The starting design was a 121-residue nanobody (VHH) that found no well-defined position on its target, the uncharacterized isomerase mll1393 from Mesorhizobium japonicum. All the interfaces described here were modelled, and the effects on binding were predicted from those models rather than measured.

Target sequence: MQTRNYLLYDVFTTERLAGNPLAVVLDCKGLDTIAMQAIAREFNLSETVFVLPPDNPKHKNRIRIFTPDYEMPFAGHPTVGSAIALAELAGESGAGIFVLEENIGPVRCAVSRHDGAAFAEFDLAKLPEPLQLEADPQAIGAALGLAPHEIGFENHRVAFWSAGVPYVTIPVANLEAAGRIRLDNQAWSELAPRKSEWAFASPYVYCRETVNHESAFHVRMIVPGTPSYEDPATGSAAAAFAGAIMHFDAPTDGISQLWIEQGLEMGRPSRIRLELTVQGGKLASARIGGHAVKVADGKLFI

Starting nanobody: ELQLVESGGGLVQAGGSLTVSCAASGFTFNRYAMGWSRQAPGKERELVAGISSGGDTYYADTVKGRFTISRDNAKNTLYLQMNSLKPEDTAMYYCARDHYGRHDHSRFDDWGQGTQVTVSG

Co-folded model of the target and the binder:
Amino acid sequence: MQTRNYLLYDVFTTERLAGNPLAVVLDCKGLDTIAMQAIAREFNLSETVFVLPPDNPKHKNRIRIFTPDYEMPFAGHPTVGSAIALAELAGESGAGIFVLEENIGPVRCAVSRHDGAAFAEFDLAKLPEPLQLEADPQAIGAALGLAPHEIGFENHRVAFWSAGVPYVTIPVANLEAAGRIRLDNQAWSELAPRKSEWAFASPYVYCRETVNHESAFHVRMIVPGTPSYEDPATGSAAAAFAGAIMHFDAPTDGISQLWIEQGLEMGRPSRIRLELTVQGGKLASARIGGHAVKVADGKLFI
Amino acid sequence: ELQLVESGGGLVQAGGSLTVSCAASGFTFNRYAMGWSRQAPGKERELVAGISSGGDTYYADTVKGRFTISRDNAKNTLYLQMNSLKPEDTAMYYCARDHYGRHDHSRFDDWGQGTQVTVSG
Repeated sequence: MQTRNYLLYDVFTTERLAGNPLAVVLDCKGLDTIAMQAIAREFNLSETVFVLPPDNPKHKNRIRIFTPDYEMPFAGHPTVGSAIALAELAGESGAGIFVLEENIGPVRCAVSRHDGAAFAEFDLAKLPEPLQLEADPQAIGAALGLAPHEIGFENHRVAFWSAGVPYVTIPVANLEAAGRIRLDNQAWSELAPRKSEWAFASPYVYCRETVNHESAFHVRMIVPGTPSYEDPATGSAAAAFAGAIMHFDAPTDGISQLWIEQGLEMGRPSRIRLELTVQGGKLASARIGGHAVKVADGKLFI
Repeated sequence: ELQLVESGGGLVQAGGSLTVSCAASGFTFNRYAMGWSRQAPGKERELVAGISSGGDTYYADTVKGRFTISRDNAKNTLYLQMNSLKPEDTAMYYCARDHYGRHDHSRFDDWGQGTQVTVSG
């Protein structure tokens, strides 16, 4: 009989029962890939993390990251959540830096306390790049159930950006418009650019109007499907969105820290911190960060 | 309206070969990944093979080396060439479209009515 301890954290939140939930399965040496995938399906969360011994003894751990359906080389909220969970498990309460080994490579994580709660952040391995988008803004609006005048605000326009995973970044007029979106999956499939030979890119909807006055943007990310799935907090999309921010807002040189609120409409309020370092009018580096809070722990009998 | 119509099923002896095909209409065929799934009586549906919009393929371990998936975008047709057939290949074979681009190939979104393949021993 084999057992594994697990932790449940809510990531990109200081409040339990909000944010993007994460299962962290401990002591996973001896589990094969088929078992990890089955366990991730059992949890049925956006992602499940499996903690392994590091290959390099100077690193904190190796982690493997699974959706219910496949393994990911890297993902934002699993990295933030794992960094916090592992630091807390080790009794580490102060500021610290360590490396998590992920399939994409080593990821340097900074863990600290921010506003009295556990916070972690990591540098983007890849800065956002613009991609060619042929889609008509009117067709985008129709696929979201919005009128053409509700697409765009200020100088912001529909664009296509990637910092590893590409997203269609879609400015909408305000919170009322964002709250009314309803993805027409068939229409989206006929107009969307690809993120791979196997997949279409997902829409990332944003507006300047926010529910929380400390937020710079309000966002929604919807994975097309039957049924479609709305993600509570999407780190890879925030990374791509940094490109749109640089392009349309053109922040001045220096360090800017922006809070992005997500998940409010689907009932899991989340906040992602995006840090931009701008030099010579260009993005020199960026960080994704956020809080996480422990919700539960338990044992898997596997 | 979307239609996926399978044909070419039938009875074949073990060790034999069979090609099934799927005529597709009501959508822009070359934009979508396509695939074949099968279901034997009393068993769960299982993925057999998939082909991306760009022509990359994958196969379930149980059929790799014996089955070949292909597509003809000019004719909006999907094919499955099945060689070295075994009695355990007996199933209803379904043409499928991956509407939403799930990376793991374990789910398809839209299905045809199926064509029966029966392999006798």

Numbering runs sequentially along each chain, without an antibody scheme. Every replacement was made in the nanobody, and each variant was built on and compared with the reference, meaning the best design up to that point.

## Variant 1: position 28

The first replacement was T to L at position 28 in CDR1, where the uncertain starting pose left the threonine without an identifiable partner. This variant was predicted to bind more weakly than the start and was dropped. Leucine traded a hydroxyl for hydrophobic bulk, but the pose remained too uncertain to explain the loss.

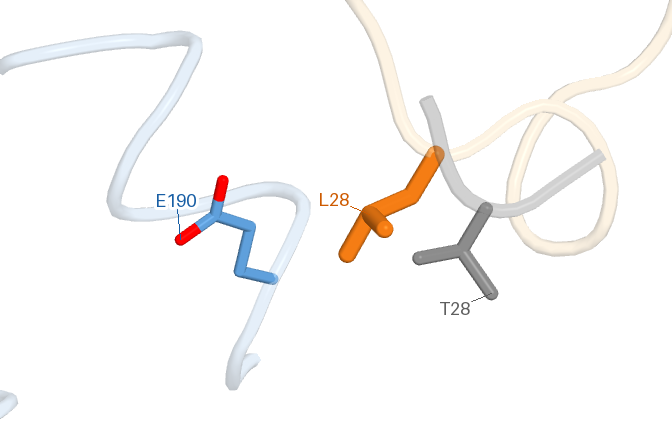
T to L at position 28, with the old side chain in gray, the new one in orange and target E190 in blue. These views use one predicted model apiece and draw its polar contacts as dashes; only those that persist from model to model count as bonds in the text.

## Variant 2: position 31

Also in CDR1, R to L at position 31 removed a positive charge whose partners were likewise unknown. Predicted binding was weaker, so the start remained the reference. Neither design could be placed reliably, and contacts offered no explanation.

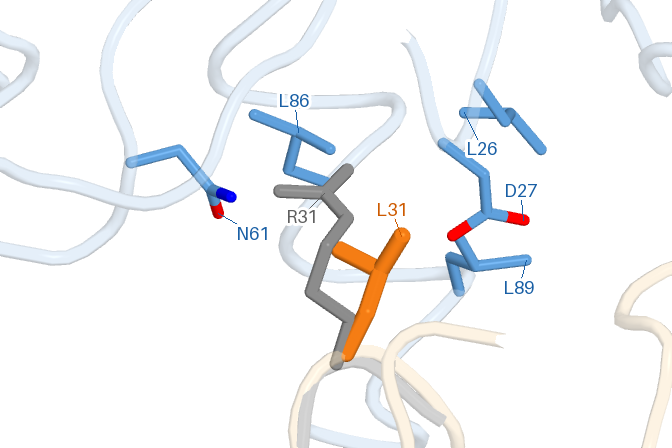
R to L at position 31, with the old binder overlaid on the new pose and target L26, D27, N61, L86 and L89 drawn.

## Variant 3: position 56

In CDR2, D to S at position 56 exchanged an acid with no assignable contacts for a small, neutral side chain. The variant was predicted to bind more tightly and became the reference. It had a defined pose, in which S56 hydrogen-bonded to target E197. An aspartate there would probably have repelled the glutamate, whereas serine could donate a hydrogen bond to it.

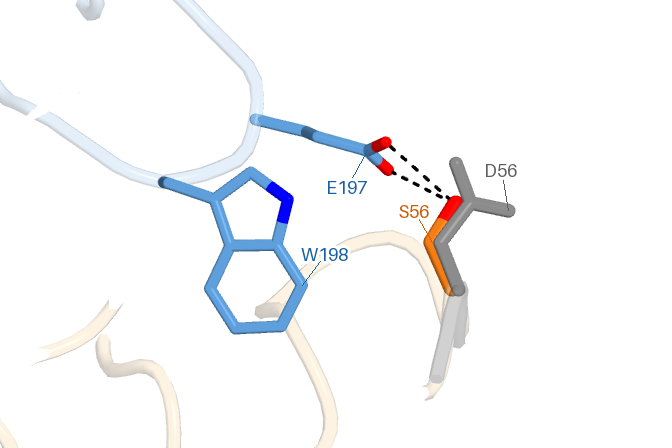
D to S at position 56, shown with target E197 and W198.

## Variant 4: positions 51 and 106

This variant combined I to F at position 51 in CDR2 with S to A at position 106 in CDR3. I51 had only grazed target W198, and S106 had no consistent partner. The pair was predicted to bind slightly more weakly and was not kept.

F51 still only grazed the tryptophan, while A106 packed against it. Binder R31, S53 and H99 gained packing, but T28 lost a hydrogen bond to target E190, and Y32 and Y58 lost packing against target S189 and W198, respectively. Gains and losses may have nearly cancelled, and neither replacement could be blamed alone.

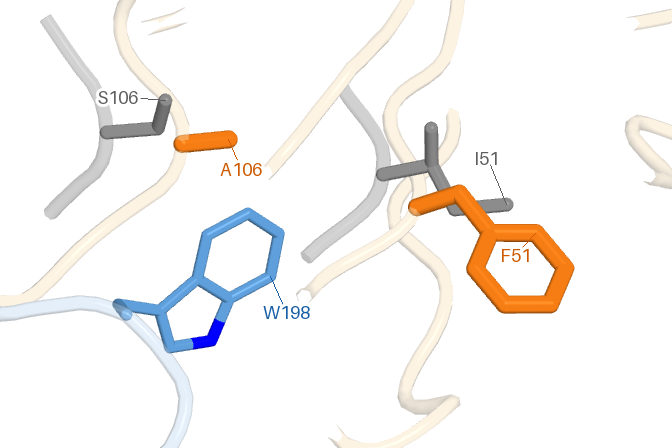
I to F at position 51 and S to A at position 106, shown with target W198.

## Variant 5: positions 103 and 106

Two CDR3 replacements came together, H to Y at position 103 and S to P at position 106. H103 had brushed target W198, while S106 made no lasting contact. Predicted to bind slightly more tightly, this variant took over as the reference.

Y103 lightly touched target W198 and A199, and P106 rested against the tryptophan. Binder R31 gained packing on target L191, although S52 lost its hydrogen bond to target E197 and Y58 its packing on W198. Proline sits well against aromatic rings and restricts loop motion, which may have helped, but its effect was not separated from the tyrosine's.

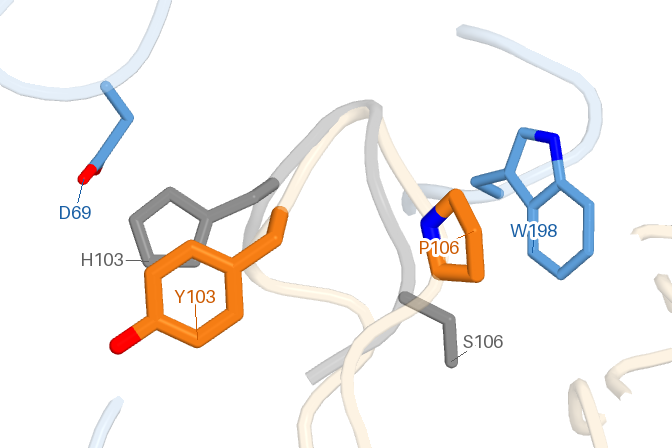
H to Y at position 103 and S to P at position 106, shown with target D69 and W198.

## Variant 6: positions 51 and 52

Next came I to T at position 51 and S to Y at position 52, both in CDR2. I51 had marginal contact with target W198, whereas S52 sat against both E197 and W198. The variant was predicted to bind far more weakly and was discarded. It no longer had a reliable pose. Tyrosine may have been too large for the serine's space, and threonine may have weakened the loop's hydrophobic support.

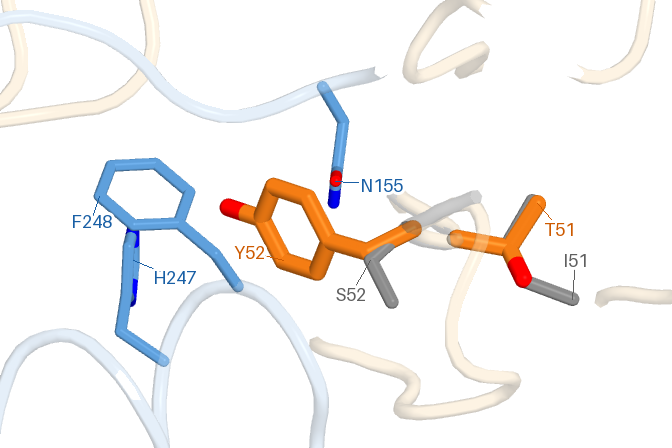
I to T at position 51 and S to Y at position 52, with the old binder overlaid on the new pose and target N155, H247 and F248 drawn.

## Variant 7: positions 53 and 106

S to R at position 53 in CDR2 was paired with P to S at position 106 in CDR3. S53 had hydrogen-bonded to target R194, and P106 had lain against target W198. Predicted binding was much weaker, leaving the reference unchanged. The pose became uncertain, plausibly because a long, positive side chain was placed beside the target's arginine just as the proline's packing was removed.

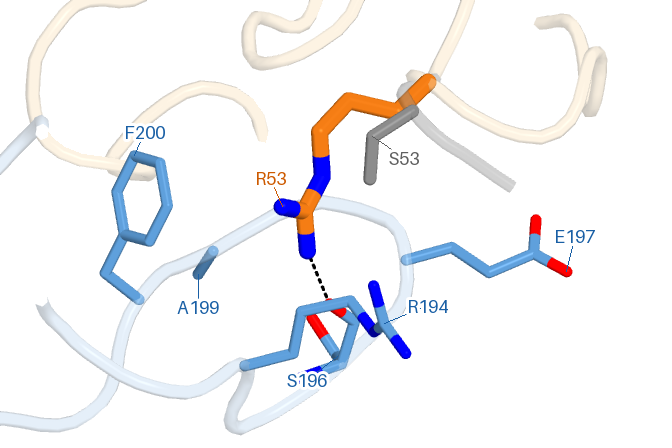
S to R at position 53, shown with target R194, S196, E197, A199 and F200.

## Variant 8: positions 52 and 99

Here S to Y at position 52 accompanied H to S at position 99 in CDR3. S52 had nestled against target E197 and W198, and H99 had skimmed target Q186 and S189. This combination was predicted to bind far more weakly and was set aside. No dependable pose emerged. Both variants carrying Y52 had now lost their placement, suggesting crowding there, although neither tested that replacement alone.

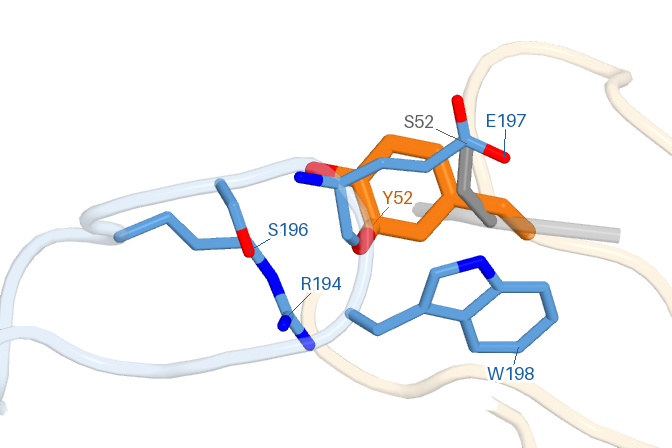
S to Y at position 52, shown with target R194, S196, E197 and W198.

## Variant 9: positions 99 and 110

The replacements H to N at position 99 and D to Y at position 110 lay at opposite ends of CDR3. H99 had only glancing contact with target Q186 and S189, and D110 had no steady partner. The variant was predicted to bind far more tightly, and both replacements entered the reference.

N99 packed against target G225 and hydrogen-bonded to both the backbone and side chain of T226, which also formed a hydrogen bond with binder Y110. Binder D104 gained packing on target K195. Meanwhile, target E190 lost its bond to the backbone of binder T28 and its contacts with binder R31. Asparagine's compact amide and tyrosine's long reach probably let the loop anchor on the target's threonine, though their shares of the gain were unresolved.

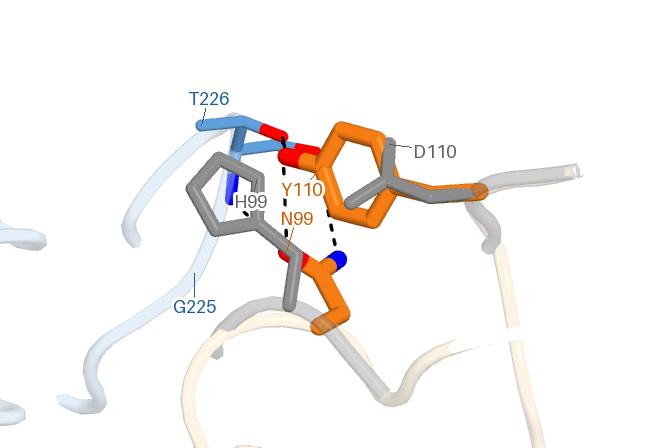
H to N at position 99 and D to Y at position 110, with the old binder overlaid on the new pose and target G225 and T226 drawn.

## Variant 10: positions 58 and 99

Y to E at position 58 in CDR2 was combined with N to S at position 99. Y58 had grazed target W198, while N99 held target G225 and T226. The result was predicted to bind much more weakly, and the reference stood.

In a shifted pose, E58 packed against target W198 and S99 merely brushed target S189, A199 and F200. CDR1 gained contacts with target E190, but binder Y100 lost its packing on target N185 and T226. Serine was probably too short to reproduce the asparagine's bonds, and the added negative charge may also have hurt.

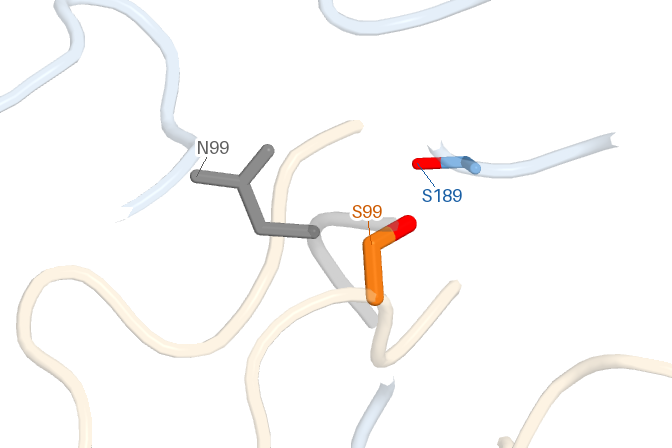
N to S at position 99, with the old binder overlaid on the new pose and target S189 drawn.

## Variant 11: positions 50 and 100

This variant carried G to V at position 50 in CDR2 and Y to S at position 100 in CDR3. G50 had scarcely reached target W198, and Y100 had spread across target N185, Q186, G225 and T226. Binding was predicted to be far weaker, so neither was kept.

The nanobody moved, with V50 against target W198 and S100 contacting target A199 and hydrogen-bonding to the F200 backbone. Binder N99 lost its packing on target G225 and its bond to the T226 backbone. Removing the broad aromatic ring may have loosened that anchor, or valine's bulk may have displaced the binder.

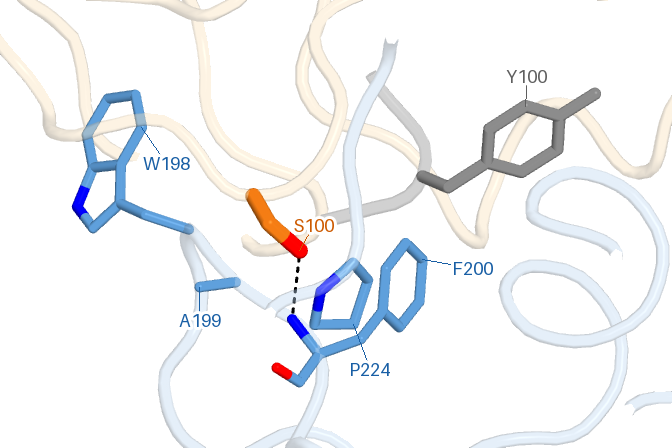
Y to S at position 100, with the old binder overlaid on the new pose and target W198, A199, F200 and P224 drawn.

## Variant 12: position 101

G to A at position 101 added a methyl group to a CDR3 residue whose backbone hydrogen-bonded to that of target F200. The variant was predicted to bind far more weakly and was dropped.

A101 kept the bond and added packing on target A199 and F200, and CDR1 regained contacts with target E190. However, binder S52 lost packing on target E197, and N99 lost its hold on target G225 and the T226 backbone. Glycine probably allowed a close approach or backbone shape on which those other contacts depended.

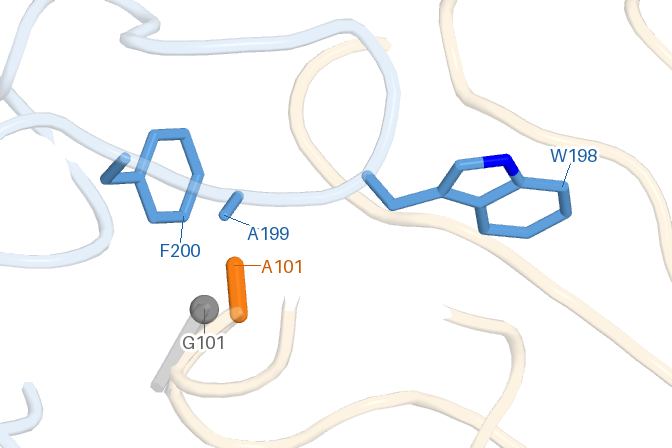
G to A at position 101, shown with target W198, A199 and F200.

## Variant 13: positions 52 and 103

S to V at position 52 came with Y to K at position 103. S52 had packed against target E197 and W198, while Y103 lightly touched target D69, W198 and A199. Far weaker binding was predicted, and the reference stayed. The variant could not be placed reliably. Branched valine may have crowded position 52, as suspected for tyrosine, but the lysine could also have contributed.

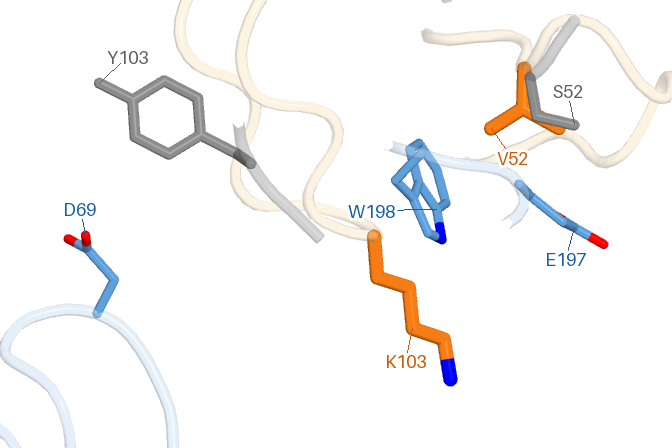
S to V at position 52 and Y to K at position 103, shown with target D69, E197 and W198.

## Variant 14: position 102

R to A at position 102 shortened a CDR3 side chain that had lain against target P224 and hydrogen-bonded to the backbones of P224 and P227. This variant was predicted to bind much more weakly and was not retained.

A102 packed against target Y70 in an altered pose. CDR1 regained contacts with target E190, but binder R31 and N99 lost packing on target F200 and G225, respectively, and Y32 lost its bond to target S189. Arginine's reach to backbone carbonyls had probably helped fix the nanobody's orientation.

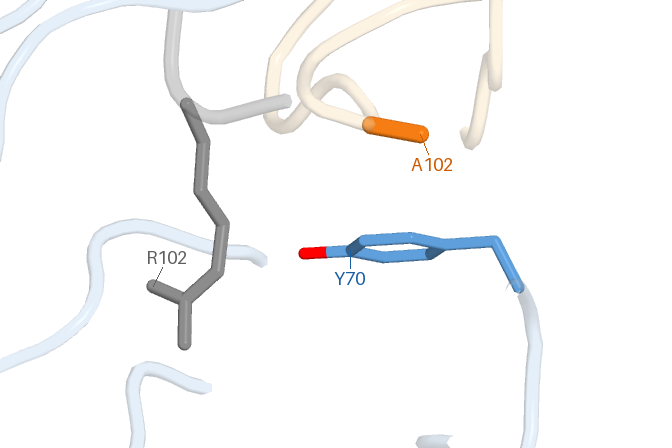
R to A at position 102, with the old binder overlaid on the new pose and target Y70 drawn.

## The overall design and the target's preferences

Variant 9 was the best overall, with a confidently modelled interface, and was predicted to bind far more tightly than the start. It carried D to S at position 56, H to N at 99, H to Y at 103, S to P at 106 and D to Y at 110.

Final nanobody: ELQLVESGGGLVQAGGSLTVSCAASGFTFNRYAMGWSRQAPGKERELVAGISSGGSTYYADTVKGRFTISRDNAKNTLYLQMNSLKPEDTAMYYCARDNYGRYDHPRFDYWGQGTQVTVSG

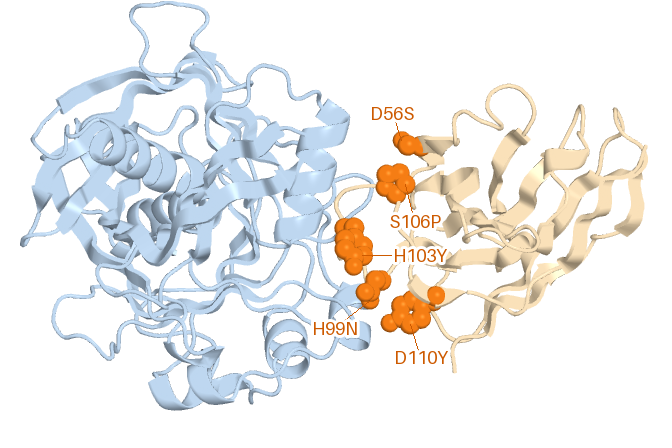
The whole final complex, with the target in pale blue, the binder in pale orange and side chains that differ from the start as orange spheres.

The predictions favored a CDR3 anchored on target residues P224 to P227, using an amide at binder position 99, a broad aromatic ring at 100, arginine at 102 and a tyrosine hydroxyl at 110. Glycine suited position 101, against the target's F200 backbone. Around target W198, the best model placed compact binder residues A33, S52 and P106, while the small hydroxyl side chains of S53 and S56 bonded to target R194 and E197.

In CDR1, the predictions favored keeping polar T28 and R31, which together with Y32 bonded to the target between S189 and R194. Binder D104 bonded to target S196, H105 packed against target D69 and Y70, and R107 formed a salt bridge with that aspartate, although these three positions were never varied.

The predictions argued against an acid at binder position 56 and alanine at 101 or 102. Less directly, because the replacements came in pairs, they also disfavored bulk at 52, arginine at 53 and serine at 99 or 100. Extra contacts with target E190 never made up for a loosened hold on target G225 and T226.